Biochemist: What catches my eye on this target is a lone lysine in the loop between two helices, held by two acidic side chains of the starting binder. The target is small ribosomal subunit protein bS20 from Chloroflexota, and the binder is an antibody Fv.

Target: MPSLKSNRSQSNKYNVNLSIKTAIKSSITRLRNSVSAKDSAEETEKLLREASKVLDRAAKKNVIHKNNASRKKSRLQQLVNKSK

Starting binder, heavy then light chain: VH: QVQLQESGAELVRPGASVKLSCKASGYTSNKYNMNWVKQRPGQGLEWIGNIYLKDGETNYNQKFKDKATLTVDKSSNTAYIQLSSPTSEDSAVYYCTRGGSYGGYWGQGTTLTVSA VL: DIQLTQSPALMSASPGEKVTMTCSASSSINIVYWYQQKPRSSPKPWIYLTSSLVSGVPARFSGSGSGTSYSLTISSMEAEDAATYYCQQKYLGIATFGGGTKLELK

In silico complex, binder last:
């Protein structure tokens, strides 16, 4: 049986990673929904910047790899560019 | 800088069709949805529907689908709402609104009064 | 369609009190917008994208929430904050307003 300290540490790391992954998913969903709803460019570009911040933060905390963050940002930028 | 200028107050008889307008000015594209919102005296806000300025594609609240018709004049950046067969229940302030920087833009509202 | 329920419908607060009002959605949503409306005036955008303050909105205001539960908070009530507040959501081109919370100065 793992020690109580080991279980508590694993639970804390799991919860932090889940929170960050949830933030990534939410920010991308908000952006995709904004594009689909034909929101204004100002609104959509702000959501793109928010998604980029979340991805960069996740990479800085090693929740996702830097290359993964860069690829997702590039694809989201392309999505916004096509909607213009 | 974006401004939404709505048409003036209207007094109409029941059944007489009415058309309200909302002109957008300032530095803006036509790639946005203009929304229409109803507010009866002392009551809350009801979303009626929207229209995409560039192509005229519409979405309606089902409650208003048979009451309101949304159109645009692309060349003048003007959106319209036409209300069919008005009754006293249609007496309200009608706002146009769109999204944008700083949470969006609202017109000043047009008061419609449907008299007996 | 998604329904938004605001509570309380009516509340009052003394200057300096913390105020919190809620906007509950009938199913999970991602973004809520807040509007302030005073008598004889059009609604004013107040909070957008759940938590971003519109330019000029005092820093005592904040927005938060996720899923089905969202809130607007005033850290310290001021007389000018007396107004009706509406929440709104937008999804796939459809918009819905809450019924409003009227905030009065006590």
């Amino acid at each position: 049986m793992p020690s109580l300290k080991s279980n508590r540490s694993q639970s804390n790391k799991y919860n932090v990673n889940l929170s960050i992954k949830t933030a990534i998913k939410s920010s991308i969903t908000r952006l995709r929904n904004s594009v689909s709803a034909k929101d204004s460019a100002e609104e959509t570009e702000k959501l793109l910047r928010e998604a980029s911040k979340v991805l960069d933060r996740a990479a800085k905390k090693n929740v996702i790899h830097k290359n993964n963050a860069s690829r997702k940002k590039s694809r989201l930028q392309q999505l916004v560019n096509k909607s213009k | 800088q974006v401004q939404l200028q709505e048409s003036g107050a209207e007094l109409v008889r029941p059944g007489a069709s009415v058309k309200l307008s909302c002109k957008a000015s300032g530095y803006t594209s036509n790639k946005y949805n203009m929304n229409w919102v109803k507010q009866r005296p002392g009551q809350g806000l009801e979303w009626i529907g929207n229209i995409y300025l560039k192509d005229g594609e519409t979405n309606y609240n089902q409650k208003f689908k048979d009451k309101a018709t949304l159109t645009v004049d692309k060349s003048s950046n003007t959106a319209y709402i036409q209300l069919s067969s008005p009754t006293s229940e249609d007496s309200a302030v009608y706002y146009c609104t769109r999204g944008g920087s700083y949470g969006g833009y609202w017109g000043q509202g047009t008061t419609l009064t449907v008299s007996a | 369609d998604i329904q938004l329920t605001q509570s309380p419908a009516l509340m009052s607060a003394s200057p300096g009190e913390k105020v919190t009002m809620t906007c509950s959605a009938s199913s999970s949503i991602n973004i809520v917008y807040w509007y302030q409306q005073k008598p004889r005036s059009s609604p004013k955008p107040w909070i957008y994208l759940t938590s971003s303050l519109v330019s000029g909105v005092p820093a005592r205001f904040s927005g938060s929430g996720s899923g089905t539960s969202y809130s607007l908070t005033i850290s310290s009530m001021e007389a000018e904050d007396a107004a009706t507040y509406y929440c709104q959501q937008k999804y796939l081109g459809i918009a819905t307003f809450g019924g409003g919370t009227k905030l009065e100065l006590k």

Structural biologist: That lysine is Lys38. H:Asp55 and H:Glu57 in CDR-H2 both form salt bridges with it, and H:Tyr52 packs against it. Around it lie Arg30 on one helix and Glu42, Glu43, Lys46 and Leu47 on the next. I number each chain sequentially and mark binder residues H: or L:; residues without a prefix belong to the target. Every structure and every outcome we discuss is a model's prediction, and none has been tested at the bench.

Biochemist: Start at the edge of the site. H:Lys31 in CDR-H1 packs on Lys84 and hydrogen-bonds to its backbone, while L:Lys90 in CDR-L3 only grazes Glu43. Can you tell me whether H:lysine 31 to aspartate with L:lysine 90 to glycine improves or worsens predicted binding?

Structural biologist: Worsens it, by prediction. The model finds no placement it trusts for this mutant, so there are no new contacts to read. Removing a positive charge near acidic Glu43 may contribute, but the two mutations can't be separated. The template stays the starting design.

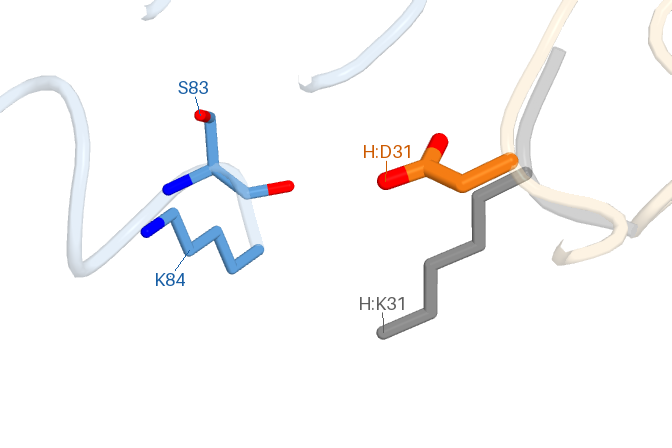
H:lysine 31 to aspartate near target Ser83 and Lys84, with the old side chain gray, the new one orange and the target's residues blue. Here and below, any dashes link polar atoms that lie close in one sampled model; the discussion ignores those that don't recur across predictions.

Biochemist: True or false: relative to the template, H:lysine 31 to leucine plus H:serine 101 to histidine would be predicted to favor binding? The lysine has the Lys84 contacts you know, and H:Ser101 in CDR-H3 packs on Glu42.

Structural biologist: False; the pair is predicted to disfavor binding. Again the mutant has no reliable modelled position. Histidine is much bulkier than serine, so crowding near Glu42 is one possible reason. The template is unchanged.

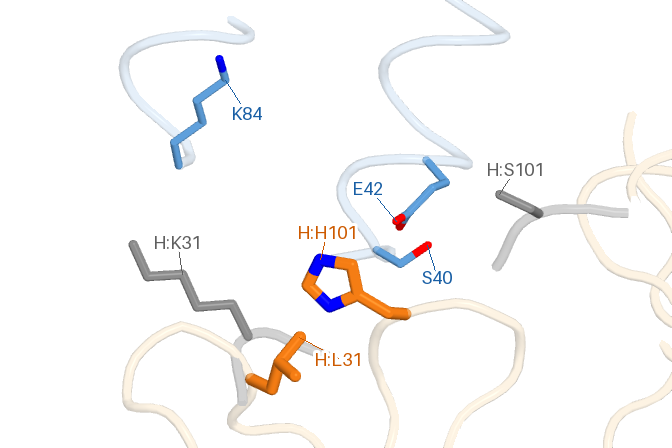
H:lysine 31 to leucine and H:serine 101 to histidine, with target Ser40, Glu42 and Lys84.

Biochemist: I'd welcome your opinion on L:leucine 92 to glutamate, in CDR-L3. The leucine makes only slight contact with Ser36 and Ala37. Is the predicted affinity pushed up or down?

Structural biologist: Neither direction, according to the prediction. The glutamate finds no lasting partner. Elsewhere, H:Asn33 loses its hydrogen bond to the Lys38 backbone, H:Asp55 its salt bridge with Lys38, and L:Tyr48 its packing on Lys46. Those losses would suggest a penalty, so the contacts don't explain the level result. The template stands.

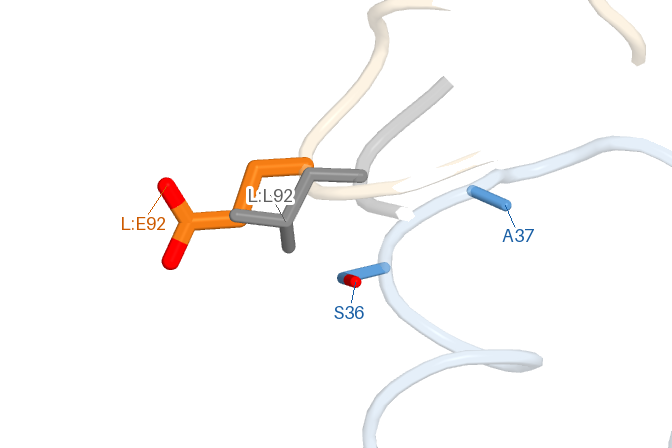
L:leucine 92 to glutamate beside target Ser36 and Ala37.

Biochemist: Back to H:Lys31 and its hold on Lys84, now changed alone. Is the H:lysine 31 to glutamate mutant predicted to bind less or more avidly than the template?

Structural biologist: Equally avidly, as far as the model can tell. The binder sits differently, and the backbone of H:Glu31 now hydrogen-bonds to Asn81. One contact seems to stand in for another, which may be why reversing the charge costs little. The template is still the starting design.

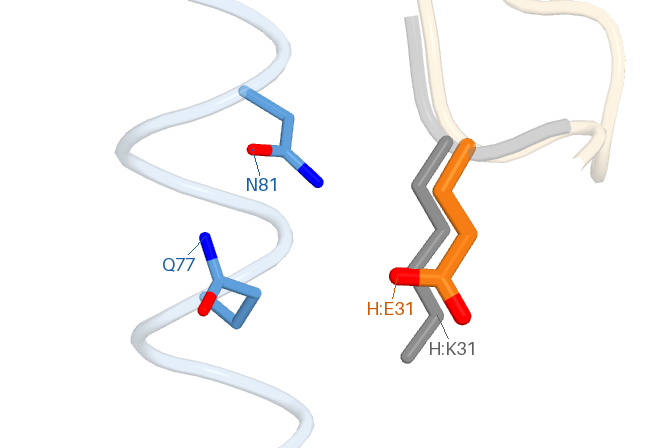
H:lysine 31 to glutamate, with target Gln77 and Asn81.

Biochemist: Relative to the template, is H:threonine 58 to isoleucine predicted to strengthen or weaken binding? That threonine, in CDR-H2, has no steady contact with the target.

Structural biologist: Strengthen it, the model predicts. Yet the isoleucine has no steady contact either, so the interface doesn't explain the gain. H:Ile58 joins the template.

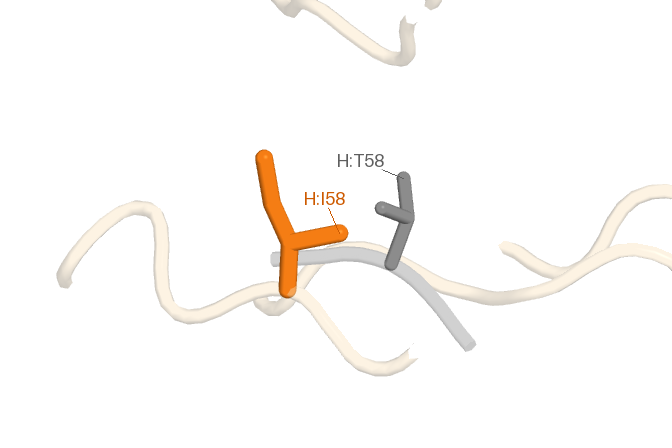
H:threonine 58 to isoleucine, with no target residue close enough to be drawn.

Biochemist: In this template H:Ser101 only brushes Glu42, while L:Lys90 packs on Asp39 and forms a salt bridge with it. Could H:serine 101 to histidine together with L:lysine 90 to tyrosine boost the predicted avidity?

Structural biologist: No, the predicted avidity falls, and the drop is large. The model can't settle this mutant on the target. Tyrosine carries no positive charge to pair with Asp39, which may matter, though the histidine could share the blame. The template keeps both original residues.

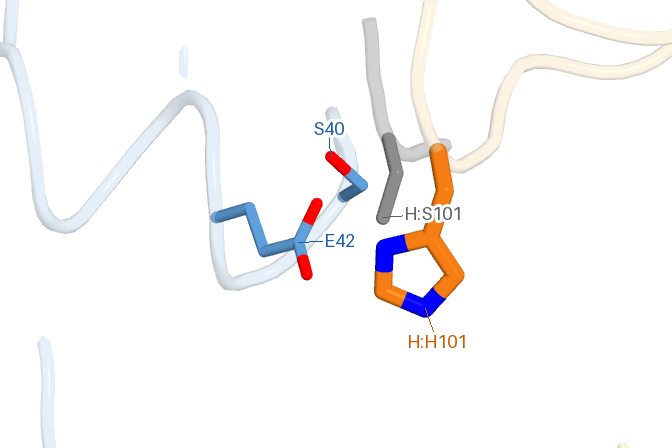
H:serine 101 to histidine near target Ser40 and Glu42.

Biochemist: H:Lys31 still packs on Lys84 and bonds to its backbone, and H:Asn35, also in CDR-H1, lightly touches Asp39. Does H:lysine 31 to arginine with H:asparagine 35 to aspartate improve or worsen predicted binding?

Structural biologist: Worsens it, in the model's judgment, and no dependable pose comes with it. Arginine preserves the positive charge, so the likelier problem is a new aspartate near Asp39, where like charges repel. That remains an inference from a double mutant. The template is unchanged.

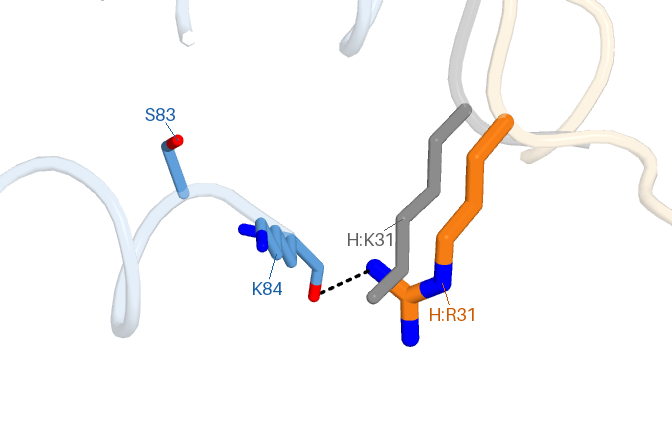
H:lysine 31 to arginine, with target Ser83 and Lys84.

Biochemist: Now the light-chain tyrosines. L:Tyr33 in CDR-L1 packs on Glu43 and hydrogen-bonds to it; L:Tyr91 in CDR-L3 has no steady contact here. True or false: L:tyrosine 33 to phenylalanine plus L:tyrosine 91 to lysine would be predicted to favor binding?

Structural biologist: False; the pair is predicted to disfavor binding strongly. The model offers no credible arrangement for it. Phenylalanine lacks the hydroxyl, so it can't replace the side-chain hydrogen bond to Glu43, but the lysine may also do harm. Both tyrosines stay in the template.

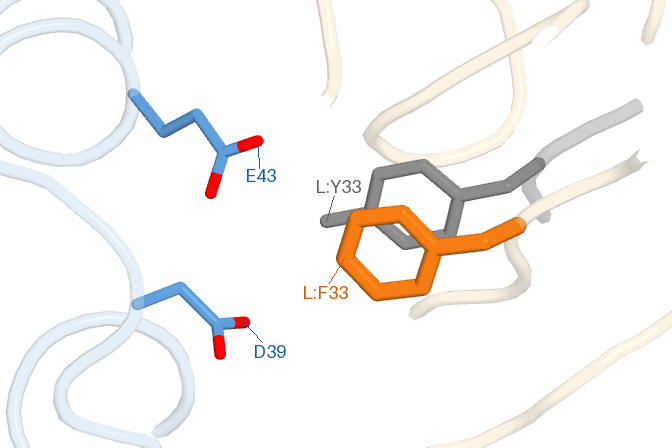
L:tyrosine 33 to phenylalanine beside target Asp39 and Glu43.

Biochemist: Suppose L:Tyr33, with those same Glu43 contacts, becomes asparagine, while H:Tyr32 in CDR-H1, which just touches Lys38, becomes aspartate. Is the predicted affinity pushed up or down?

Structural biologist: Down, and by a wide margin in the prediction. This mutant too lacks a trustworthy pose. Asparagine has no aromatic ring to pack on Glu43, a plausible part of the loss, but neither mutation is isolated. The template remains as it was.

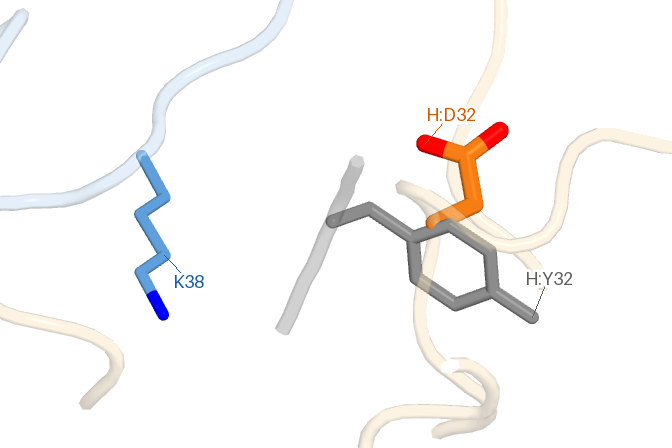
H:tyrosine 32 to aspartate near target Lys38.

Biochemist: Consider L:isoleucine 31 to aspartate with L:leucine 49 to tyrosine. The isoleucine, in CDR-L1, packs on Arg30; the leucine, in CDR-L2, packs on Glu43, Lys46 and Leu47. Is the mutant predicted to bind less or more avidly than the template?

Structural biologist: More avidly, the model predicts. The pose shifts. L:Asp31 forms a salt bridge with Arg30, while L:Tyr49 packs on Arg30 and Leu47 and its backbone hydrogen-bonds to Arg30. H:Ser101 gains a hydrogen bond to Asp39 and L:Asn30 packs on Thr29, but L:Tyr33 loses its contacts with Glu43 and L:Lys90 its packing on Asp39. Opposite charges meeting at Arg30 are a likely contributor. Both mutations enter the template.

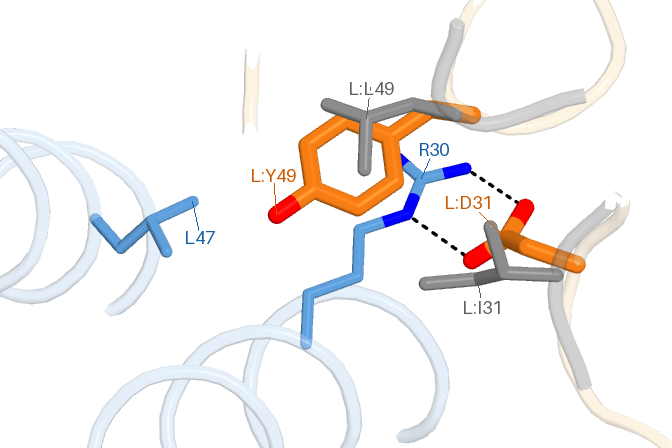
L:isoleucine 31 to aspartate and L:leucine 49 to tyrosine, with target Arg30 and Leu47.

Biochemist: Is L:aspartate 31 to valine with L:serine 51 to asparagine predicted to strengthen or weaken binding? The aspartate has its salt bridge with Arg30; the serine, in CDR-L2, has no steady contact.

Structural biologist: Weaken it, by a lot in the prediction. Neither new side chain makes a steady contact, and the pose moves. H:Thr28 bonds to Glu42, the H:Lys31 backbone bonds to that of Ala41, and H:Tyr32 packs on Ser40. In exchange, H:Asn33 loses the Ala37 backbone, H:Ser101 loses Asp39 and L:Asn30 loses Thr29. Valine has no charge to offer Arg30, which probably hurts, with the usual caution about a pair. The template keeps L:Asp31 and L:Ser51.

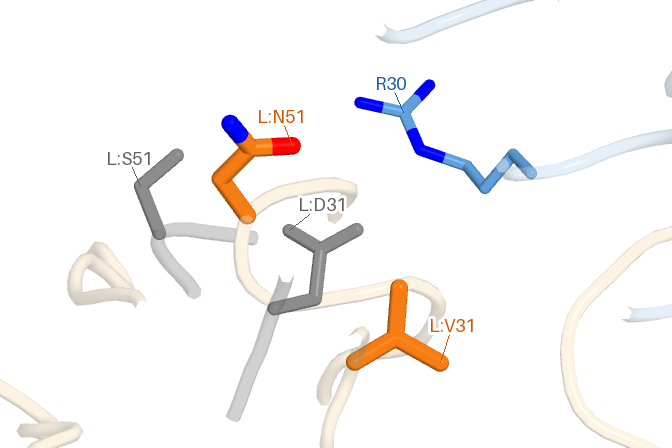
L:aspartate 31 to valine and L:serine 51 to asparagine, with target Arg30.

Biochemist: Could L:tyrosine 49 to aspartate, alone, boost the predicted avidity? The tyrosine packs on Arg30 and Leu47, and its backbone bonds to Arg30.

Structural biologist: No, the predicted avidity drops, again by a large step. L:Asp49 still packs on Arg30 but no longer reaches Leu47. In the shifted pose H:Lys31 and H:Tyr32 pick up Ala41 and Ser40, while H:Glu57 loses its salt bridge with Lys38, H:Ser101 loses Asp39 and L:Asn30 loses Thr29. A small, charged side chain offers little nonpolar surface here, a reasonable explanation. L:Tyr49 stays in the template.

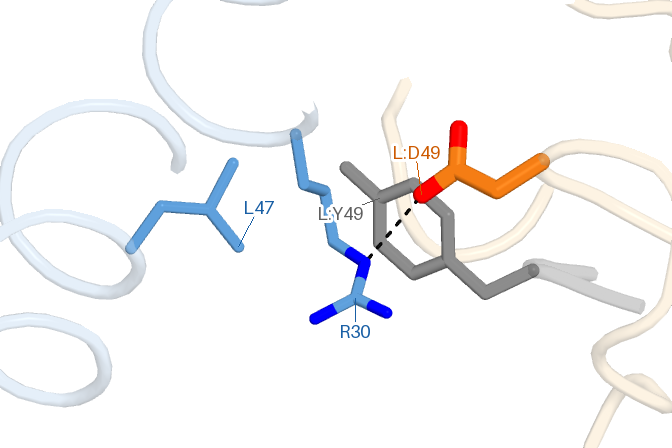
L:tyrosine 49 to aspartate, with target Arg30 and Leu47.

Biochemist: What about L:tyrosine 49 to leucine, restoring the starting residue, with L:asparagine 30 to glutamine in CDR-L1? The tyrosine's contacts are as before, and the asparagine packs on Thr29. Is predicted binding better or worse?

Structural biologist: Better, by prediction. L:Gln30 hydrogen-bonds to Ser26 and packs on Thr29 and Arg30; L:Leu49 packs on Arg30. In CDR-H3, H:Arg98 forms a salt bridge with Glu42, H:Tyr105 bonds to Glu42, and H:Ser101 trades Asp39 for the Glu42 backbone. Glutamine's longer polar side chain may help it reach Ser26, but the gain belongs to the pair. Both mutations join the template.

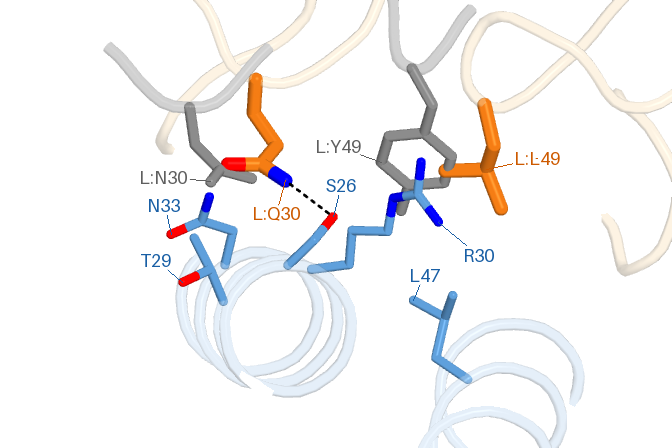
L:asparagine 30 to glutamine and L:tyrosine 49 to leucine, with target Ser26, Thr29, Arg30, Asn33 and Leu47.

Biochemist: True or false: H:glycine 103 to aspartate would be predicted to favor binding? That CDR-H3 glycine has no steady contact.

Structural biologist: False; it is predicted to disfavor binding. The backbones of H:Asp103 and H:Tyr102 both hydrogen-bond to Glu43, but H:Ser101 and H:Tyr105 lose their bonds at Glu42, and L:Tyr48 its packing on Lys46. The new acid sits near Glu43 with no salt bridge to offset the repulsion, a likely cost. The template retains H:Gly103.

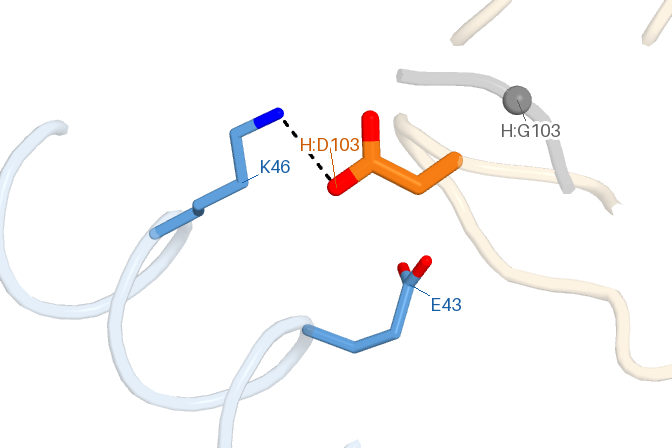
H:glycine 103 to aspartate, with target Glu43 and Lys46.

Biochemist: And the same H:glycine 103 to aspartate joined by H:leucine 53 to proline in CDR-H2? Neither original residue has a steady contact. Does the predicted affinity go up or down?

Structural biologist: Down, far down in the prediction. Neither replacement touches the target steadily. The H:Ser101 backbone bonds to Glu43, but the Glu42 contacts of H:Arg98, H:Ser101 and H:Tyr105 vanish. The contacts don't show what triggers the fall; proline's stiffer backbone is only a possibility. The template is unchanged.

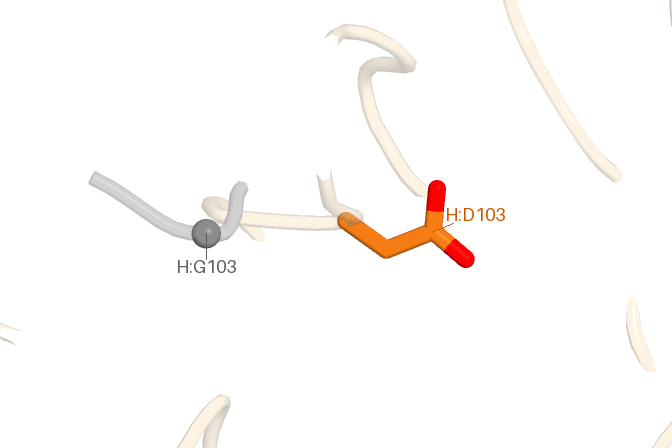
H:glycine 103 to aspartate in the mutant that also carries H:leucine 53 to proline, with no target residue close enough to be drawn.

Biochemist: Pair H:glycine 103 to aspartate instead with L:alanine 95 to proline in CDR-L3, where the alanine also lacks a steady contact. Is that mutant predicted to be less or more avid than the template?

Structural biologist: More avid, the model predicts. In a shifted pose, H:Asp103 lies near Glu42 and Glu43 but forms a salt bridge with Lys46; it also packs on Glu43 and bonds to it through its backbone. H:Tyr27 packs on Glu42, and H:Ser101 packs on Leu47 while its backbone bonds to Glu43. The earlier Glu42 contacts of H:Arg98, H:Ser101 and H:Tyr105 are gone. Attraction to Lys46 may outweigh the repulsion. L:Pro95 touches nothing steadily, so its share is unclear. Both mutations enter the template.

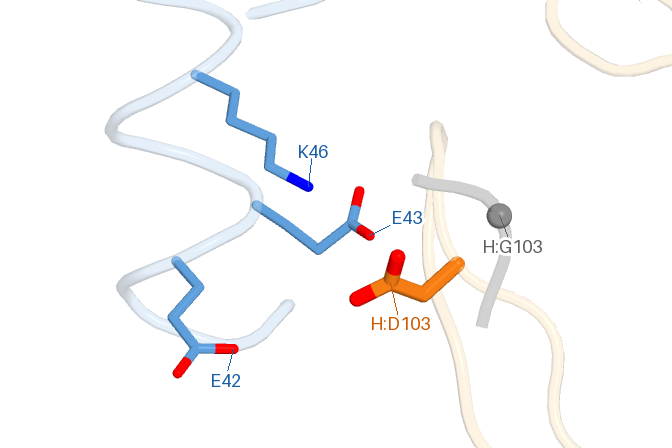
H:glycine 103 to aspartate, with target Glu42, Glu43 and Lys46.

Biochemist: L:Tyr91 now packs on Asn33, Ser34, Ala37 and Asp39 and hydrogen-bonds to Asp39. Is L:tyrosine 91 to leucine predicted to strengthen or weaken binding?

Structural biologist: Weaken it, and greatly, the model predicts. L:Leu91 barely reaches Asn33, and H:Tyr27 loses its packing on Glu42. Leucine has neither the aromatic ring nor the hydroxyl, which fits the loss. L:Tyr91 stays in the template.

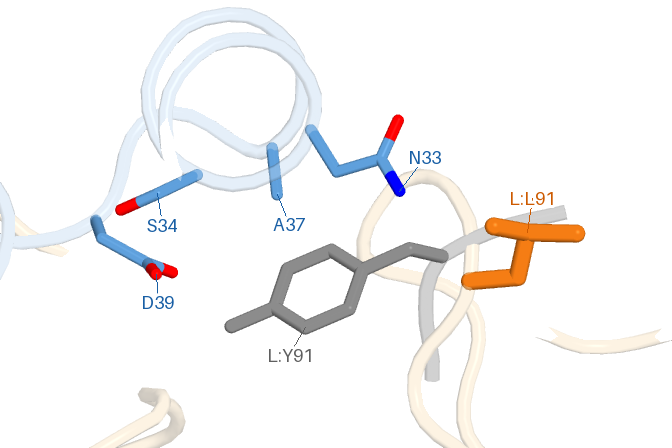
L:tyrosine 91 to leucine, with target Asn33, Ser34, Ala37 and Asp39.

Biochemist: Could H:arginine 98 to glutamine with L:aspartate 31 to alanine boost the predicted avidity? H:Arg98 now merely grazes Ser40, while L:Asp31 holds its salt bridge with Arg30.

Structural biologist: No, the predicted avidity falls by a large margin. H:Gln98 only skims Asp39 and Ser40, and L:Ala31 has no steady contact. H:Lys31, H:Tyr32 and H:Asn33 gain contacts with Lys84, Ser40 and Lys38, but H:Tyr27, H:Ser101 and H:Asp103 lose packing on Glu42, Leu47 and Glu43. Alanine can't answer Arg30's charge, probably the larger issue, though the pair leaves that open. The template is unchanged.

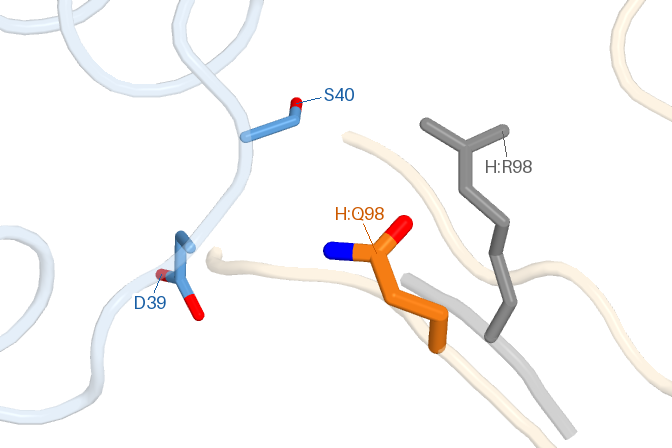
H:arginine 98 to glutamine, with target Asp39 and Ser40.

Biochemist: Which design stands as the overall best?

Structural biologist: The one carrying H:Ile58, H:Asp103, L:Gln30, L:Asp31 and L:Pro95, with L:Leu49 as at the start. It is predicted to bind far better than the starting design.

Final binder, heavy then light chain: VH: QVQLQESGAELVRPGASVKLSCKASGYTSNKYNMNWVKQRPGQGLEWIGNIYLKDGEINYNQKFKDKATLTVDKSSNTAYIQLSSPTSEDSAVYYCTRGGSYDGYWGQGTTLTVSA VL: DIQLTQSPALMSASPGEKVTMTCSASSSIQDVYWYQQKPRSSPKPWIYLTSSLVSGVPARFSGSGSGTSYSLTISSMEAEDAATYYCQQKYLGIPTFGGGTKLELK

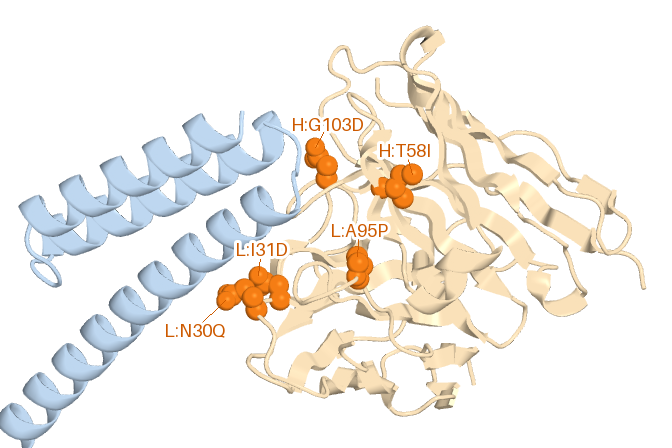
The whole final complex, with the target pale blue, the binder pale orange and the side chains that differ from the start shown as orange spheres.

Biochemist: So what does this target want from a binder?

Structural biologist: The predictions favor matching its charges one by one. Arg30 favors an acid at L:31: aspartate arrives in an improved pair, and both pairs that remove it fall sharply. Beside it, L:49 suits leucine or tyrosine, whereas aspartate alone is costly. L:Gln30 looks useful next to Ser26 and Thr29, though it was never tested alone.

L:91 wants tyrosine, and the leucine mutant shows that by itself. L:Tyr33 and L:Lys90 also seem worth keeping, but every mutant there is a double. Lys38 is served by H:Glu57 and H:Tyr52, which were never mutated.

Biochemist: And the acidic patch at Glu42 and Glu43?

Structural biologist: The predictions favor adding negative charge there only with care. H:Asp103 is unfavorable alone and worse with H:Pro53, but favorable with L:Pro95, where it reaches Lys46. Keep H:101 small, since both histidine pairs lose. H:31 tolerates glutamate, so its lysine doesn't look essential. H:Ile58 helps in the model without touching the target, a reminder that contacts don't explain every predicted gain.